# Antibody substitutions against cytidine deaminase

A glutamate on a helix of cytidine deaminase from Podoplea sat where both chains of the starting antibody Fv met the target, taking hydrogen bonds from each. All structures and binding effects here were computed by evaluating modelled interfaces, not measured.

Target: MSEAQDISSLPEEDQDLCLKSMEMRESAYCPYSKFSVGAALRCSDNSIVGGCNVENASYGLCICAERTAFVSAIASGQTEFKSIAVSADLKKDEFASPCGACRQFMAEFHPSLPIFLVRPDGKVKKTDLSKLLPLAFSPKSISLPF

Starting design: VH: QVQLQESGPGLVAPSQSLSITCTVSGFLSYDDKPNWVRQPPGKGLEWLGMIYYTGLPYYNSALKSRLSISKDNSKSQVFLKMNSLHTDDTARYYCARYENHYFSYWGQGTTLTVSS VL: DIVLTQSPASLSASVGETVTITCRASGNVAGKIAWYQQKQGKSPQLLVYYADSLADGVPSRFSGSGSGTQYSLKINSLQPDDFGSYYCQHPHRPPYTFGGGTKLEIK

Numbering is sequential along each chain. Antibody residues are marked heavy or light, and the rest are the target's. The baseline is the best design so far.

## Heavy Asp31→Leu, heavy Leu56→Asn, light Ala30→Val

In CDR-H1, heavy Asp31 formed a salt bridge with Arg25 and touched Pro120. Heavy Leu56 had no steady partner, and light Ala30 grazed Tyr29. With these substitutions in place, predicted affinity was higher, and the variant became the baseline.

Heavy Leu31 settled against Met22 and Gly122, while heavy Tyr30 left those residues and Leu19. Leucine plausibly suited this nonpolar patch, though its contribution was not isolated.

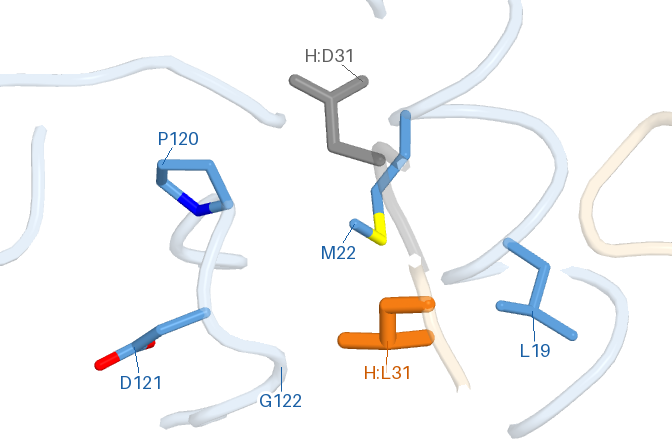
Heavy Asp31→Leu near Met22 and Gly122, with the old binder laid onto the new pose (old side chain gray, new orange, target residues blue). Dashes in these pictures mark polar contacts in a single prediction; the text goes by what most predictions agree on, which may be fewer bonds.

## Light Tyr50→Asp, light Arg93→Lys, light Tyr96→Asn

Light Tyr50 in CDR-L2 lay against Cys30, Pro31 and Lys34, hydrogen-bonding to the Cys30 backbone. In CDR-L3, light Arg93 brushed Ser27 and light Tyr96 hydrogen-bonded to Glu26. The substitutions greatly loosened the modelled grip.

No reliable pose emerged. The shorter replacements probably could not match the tyrosines' reach or surface.

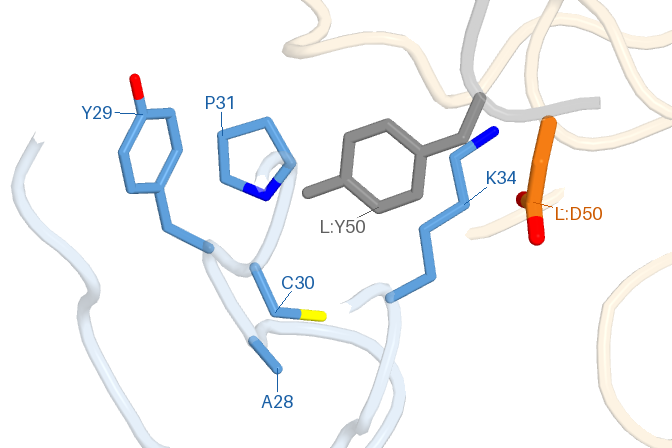
Light Tyr50→Asp beside Cys30, Pro31 and Lys34.

## Light Tyr50→Trp, light Ser53→Gln, light His92→Gln

Light Tyr50 covered the Cys30 loop, light Ser53 hydrogen-bonded to Lys34, and light His92 touched Ser27. Bearing these substitutions, the antibody was predicted to bind far less strongly.

It could not be placed confidently, so crowding by the larger CDR-L2 side chains remained a guess.

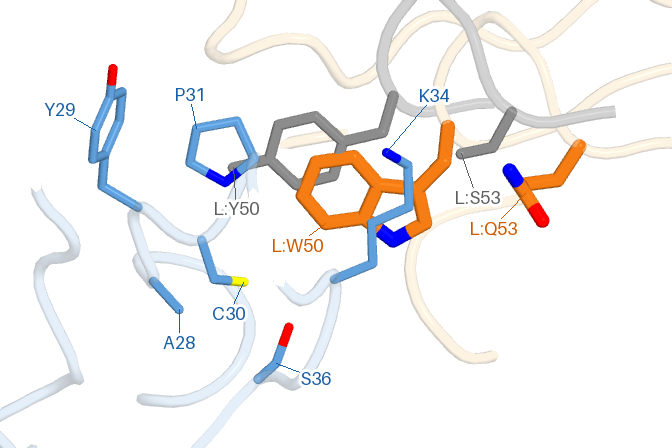
Light Tyr50→Trp and light Ser53→Gln near Pro31 and Lys34.

## Heavy Asn100→Glu, light Ser53→Asp, light Pro94→Gly

Heavy Asn100 in CDR-H3 scarcely reached Arg25, light Ser53 hydrogen-bonded to Lys34, and light Pro94 grazed Glu26. This variant outperformed the baseline in the predictions and replaced it.

Heavy Glu100 formed a salt bridge with Arg25, and light Asp53 another with Lys34. Light His92 gained a hydrogen bond to the Glu26 backbone, heavy Tyr52 released Glu26, and light Tyr50 traded its Cys30 hydrogen bond for one with Lys34. Pairing both basic residues with acids was the likeliest benefit.

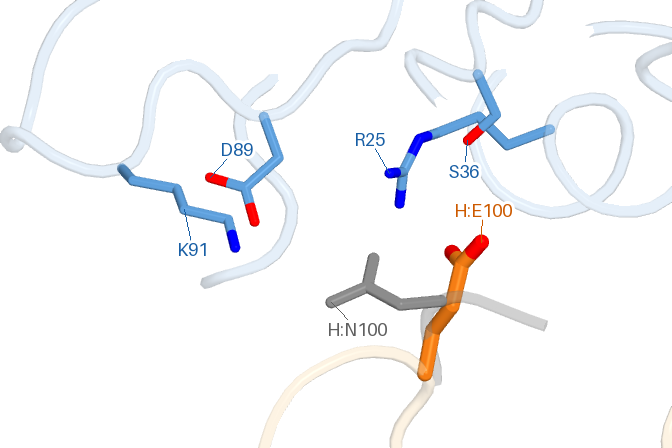
Heavy Asn100→Glu near Arg25 and Asp89.

## Heavy Tyr30→Asn, heavy Tyr53→Ser, light Tyr96→His

Heavy Tyr30 touched Ile7 and Ser8, heavy Tyr53 in CDR-H2 covered Leu19, Met22 and Glu23, and light Tyr96 hydrogen-bonded to Glu26. The substitutions sharply weakened computed affinity.

The pose was uncertain. Removing three tyrosines may have cost both helix packing and the bond to Glu26.

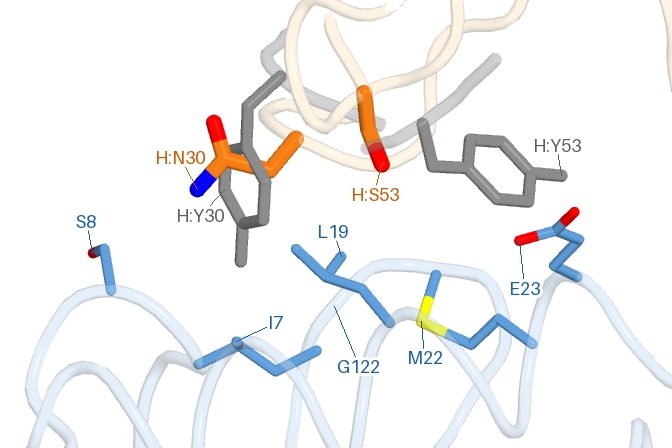
Heavy Tyr30→Asn and heavy Tyr53→Ser near Ile7, Leu19 and Met22.

## Heavy Tyr30→Leu, light His92→Trp

Heavy Tyr30 rested on Ile7 and Ser8, while light His92 hydrogen-bonded to the Glu26 backbone. This pair improved predicted binding and was carried forward.

Heavy Leu30 kept the same partners, and light Trp92 exchanged the hydrogen bond for packing against Glu26 and Ser36. The broader ring may have buried more surface, but neither substitution was tested alone.

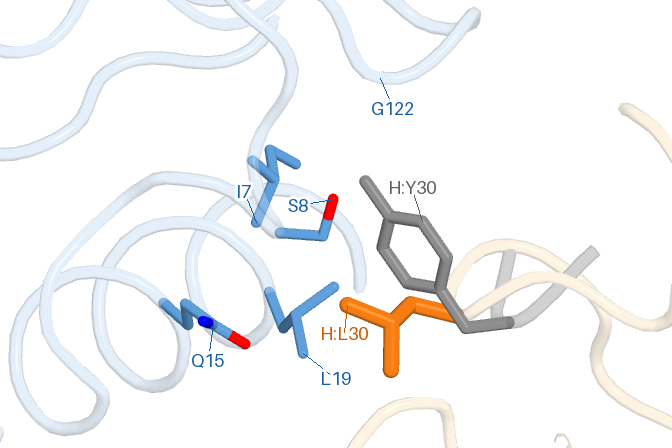
Heavy Tyr30→Leu beside Ile7 and Ser8.

## Light Val30→Ile, light Lys32→Leu, light Asp52→Ile

In CDR-L1, light Val30 touched Tyr29 and Pro31, and light Lys32 hydrogen-bonded to the Ala28 backbone. Light Asp52 formed a salt bridge with Lys34. Once all three were substituted, expected affinity was far lower.

No dependable pose resulted. Aliphatic side chains could supply neither polar interaction, which probably contributed.

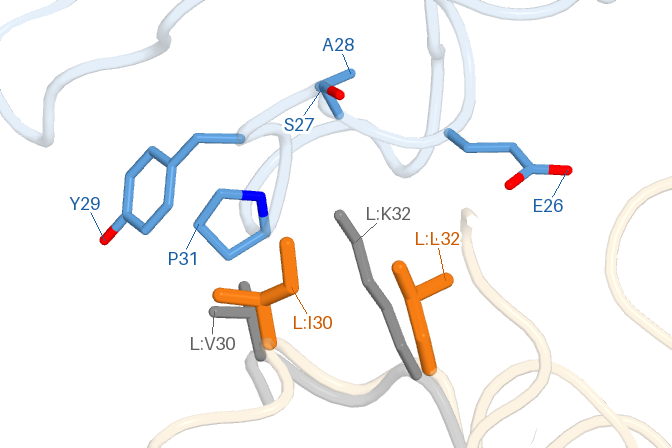
Light Val30→Ile and light Lys32→Leu, laid onto the earlier pose near Ala28, Tyr29 and Pro31.

## Heavy Leu30→Tyr, heavy Asp32→Tyr

Heavy Leu30 touched Ile7 and Ser8, whereas heavy Asp32 made no lasting contact. Changing both tightened the modelled grip, giving a new baseline.

Neither tyrosine held the target steadily. Elsewhere, heavy Lys33 gained a salt bridge with Glu23, heavy Tyr53 a backbone hydrogen bond to it, and heavy Glu100 contact with Pro120. The benefit may have been indirect, from reshaping CDR-H1 or removing negative charge near an acidic helix.

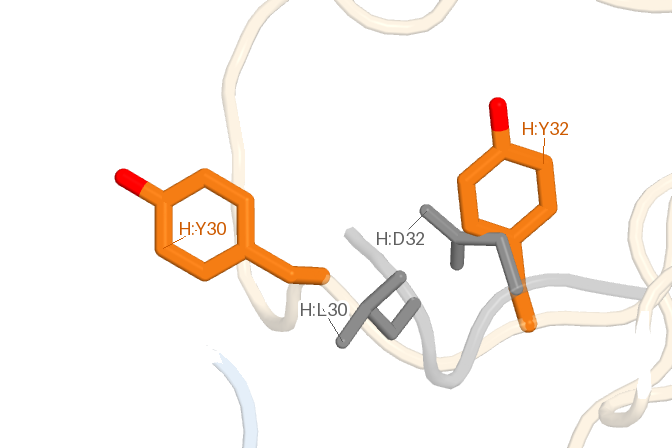
Heavy Leu30→Tyr and heavy Asp32→Tyr, with the old binder laid onto the new pose.

## Heavy Lys33→Ile, heavy His101→Ala

Heavy Lys33 formed salt bridges with Glu23 and Glu26, and heavy His101 hydrogen-bonded to Ser36. With these substitutions, the antibody was predicted to bind much less strongly.

Heavy Ile33 only grazed Glu26, and heavy Ala101 had no steady partner. Depriving two glutamates of their countercharge was a likely cause, alongside the lost hydrogen bond.

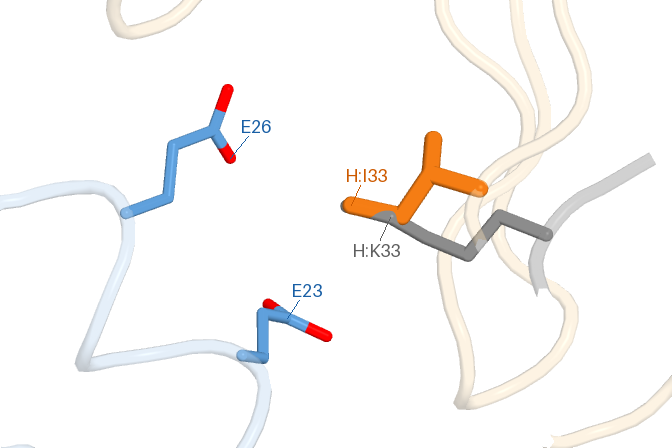
Heavy Lys33→Ile beside Glu23 and Glu26.

## Heavy Tyr102→Lys, light Gly31→Lys, light Arg93→Leu

Of these, only light Arg93 made steady contact, lying against Glu26 and Ser27 with a backbone hydrogen bond to Glu26. The variant fared worse than the baseline in the predictions.

Light Leu93 preserved those contacts, and neither lysine found a partner. Heavy Tyr98 lost its hydrogen bond to Glu26 and heavy-chain packing on Leu19 and Met22 thinned, suggesting an indirect cost.

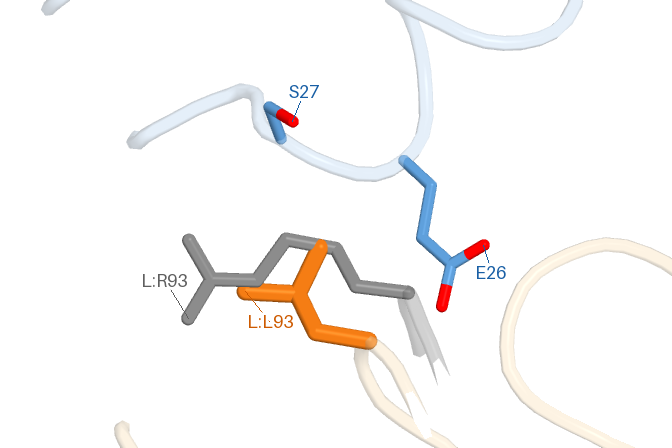
Light Arg93→Leu beside Glu26 and Ser27.

## Heavy Tyr98→Gly, heavy Tyr102→Lys

In CDR-H3, heavy Tyr98 pressed against Glu26 and hydrogen-bonded to it, while heavy Tyr102 lacked a stable contact. The pair weakened predicted affinity.

Neither replacement engaged the target, and heavy Lys33 lost its bridge to Glu23. Removing the ring probably left Glu26 less supported, although heavy Tyr102→Lys, shared with the previous variant, could also have been responsible.

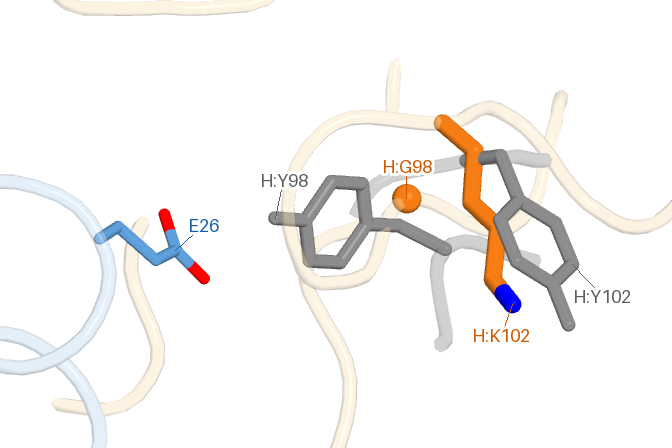
Heavy Tyr98→Gly and heavy Tyr102→Lys with Glu26.

## Heavy His101→Trp, light Tyr50→Glu

Heavy His101 hydrogen-bonded to Ser36, and light Tyr50 held Lys34 through packing and a backbone hydrogen bond. Together, the substitutions made computed binding far worse.

Heavy Trp101 lay against Glu26 and Ser36 without the hydrogen bond, and heavy Tyr98 lost its packing on Glu26. Light Glu50 kept both Lys34 contacts. Tryptophan may have crowded the site, but the contacts did not fully explain so large a drop.

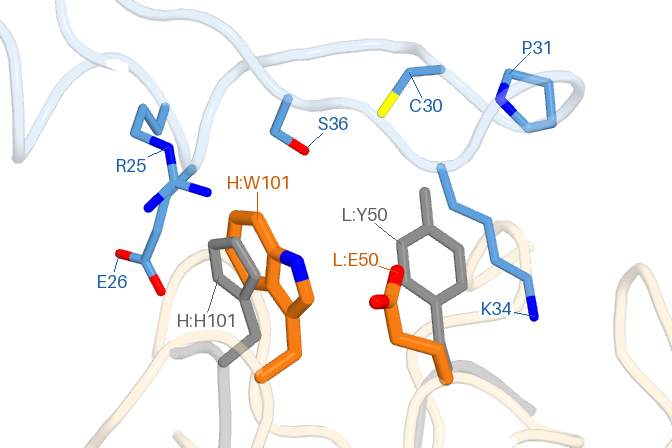
Heavy His101→Trp and light Tyr50→Glu near Glu26, Lys34 and Ser36.

## Light Val30→Leu, light Tyr50→Pro

Light Val30 sat against Tyr29 and Pro31, and light Tyr50 against Lys34. With both replaced, predicted affinity was much lower.

Neither new residue kept a steady contact, and the heavy chain lost bonds to Glu23. Proline, lacking both an aromatic ring and a backbone NH, may have disrupted the fit of CDR-L2.

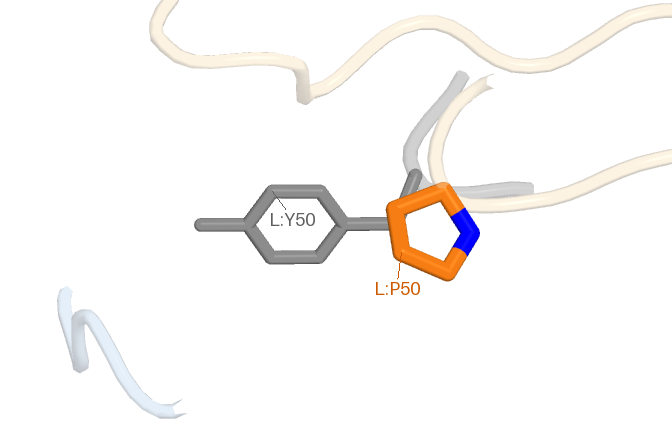
Light Tyr50→Pro, with the old binder laid onto the new pose.

## Heavy Lys33→Ile, heavy Glu99→Gly, light Arg93→Leu

Heavy Lys33 bridged Glu23 and Glu26, heavy Glu99 had no steady partner, and light Arg93 touched Glu26 and Ser27. The substitutions severely loosened the modelled grip.

Heavy Ile33 merely rested on Glu26, heavy Gly99 grazed it, and light Leu93 retained only Ser27. Both heavy Ile33 variants fell steeply, implicating the lost salt bridges without isolating them.

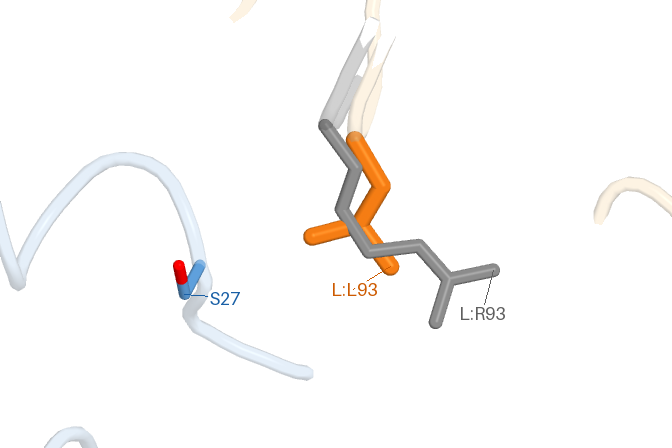
Light Arg93→Leu beside Ser27, with the old binder laid onto the new pose.

## Heavy Leu28→Pro, heavy Glu99→Gly, light Arg93→Leu

Neither heavy residue consistently touched the target, while light Arg93 met Glu26 and Ser27. Bearing all three substitutions, the antibody was expected to bind less strongly.

Light Leu93 kept those contacts, but heavy Thr54 left Leu19 and heavy Tyr98 lost its hydrogen bond to Glu26. Proline restricts a backbone and glycine frees it, so loop shapes may have shifted.

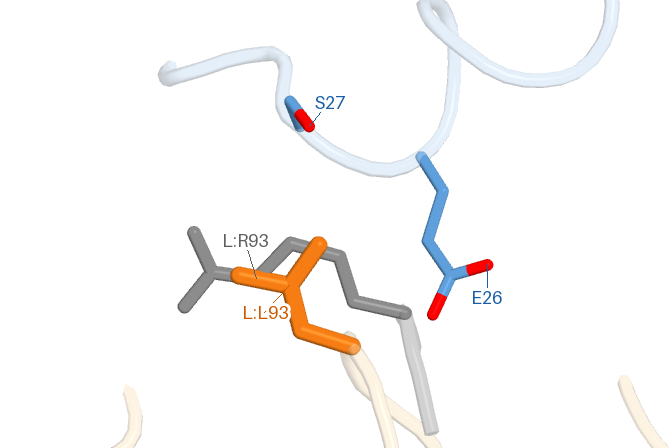
Light Arg93→Leu near Glu26 and Ser27.

## Heavy Leu28→Pro, heavy Glu99→Gly

These CDR-H1 and CDR-H3 residues, both without steady target contacts, were changed with light Arg93 retained. The variant was predicted to perform worse than the baseline.

Neither replacement engaged the target, and heavy Leu31 gained contact with Asp121, so contacts did not explain the decline. The pair was unfavorable even without light Arg93→Leu.

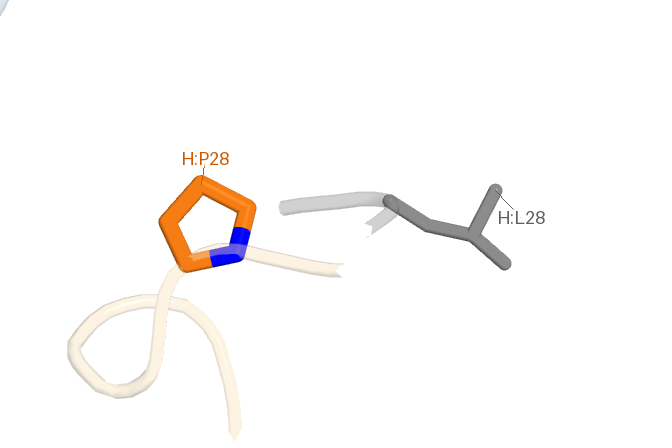
Heavy Leu28→Pro, with the old binder laid onto the new pose.

## What the predictions favored

The best design was the baseline set by heavy Leu30→Tyr and heavy Asp32→Tyr. Its interface was modelled confidently, and its predicted binding far exceeded the starting design's. Relative to the start, it carried heavy Asp31→Leu, Asp32→Tyr, Leu56→Asn and Asn100→Glu, plus light Ala30→Val, Ser53→Asp, His92→Trp and Pro94→Gly.

Final design: VH: QVQLQESGPGLVAPSQSLSITCTVSGFLSYLYKPNWVRQPPGKGLEWLGMIYYTGNPYYNSALKSRLSISKDNSKSQVFLKMNSLHTDDTARYYCARYEEHYFSYWGQGTTLTVSS VL: DIVLTQSPASLSASVGETVTITCRASGNVVGKIAWYQQKQGKSPQLLVYYADDLADGVPSRFSGSGSGTQYSLKINSLQPDDFGSYYCQHPWRGPYTFGGGTKLEIK

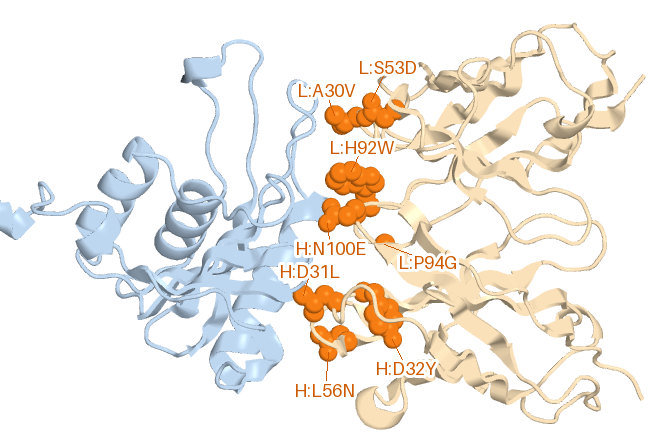
The final complex, with the target pale blue, the binder pale orange and side chains that differ from the start as orange spheres.

Because substitutions came in groups, preferences at single positions remained inferences. The predictions favored matched charges: heavy Lys33 between Glu23 and Glu26, heavy Glu100 at Arg25 despite nearby Asp89, and light Asp52 and Asp53 at Lys34. They favored aromatic rings around Glu26, from heavy Tyr98, light Trp92 and light Tyr96, with hydrogen bonds from light Lys32 to the target backbone and heavy His101 to Ser36. Nonpolar packing came from heavy Leu31 and Tyr53 around Met22, and from light Val30 at Tyr29 and Pro31.

The predictions strongly disfavored every variant that replaced light Tyr50, light Tyr96, heavy Lys33 or heavy His101. They also ran against variants with lysine at heavy 102, or proline at heavy 28 combined with glycine at heavy 99, even though those positions made no steady contact with the target.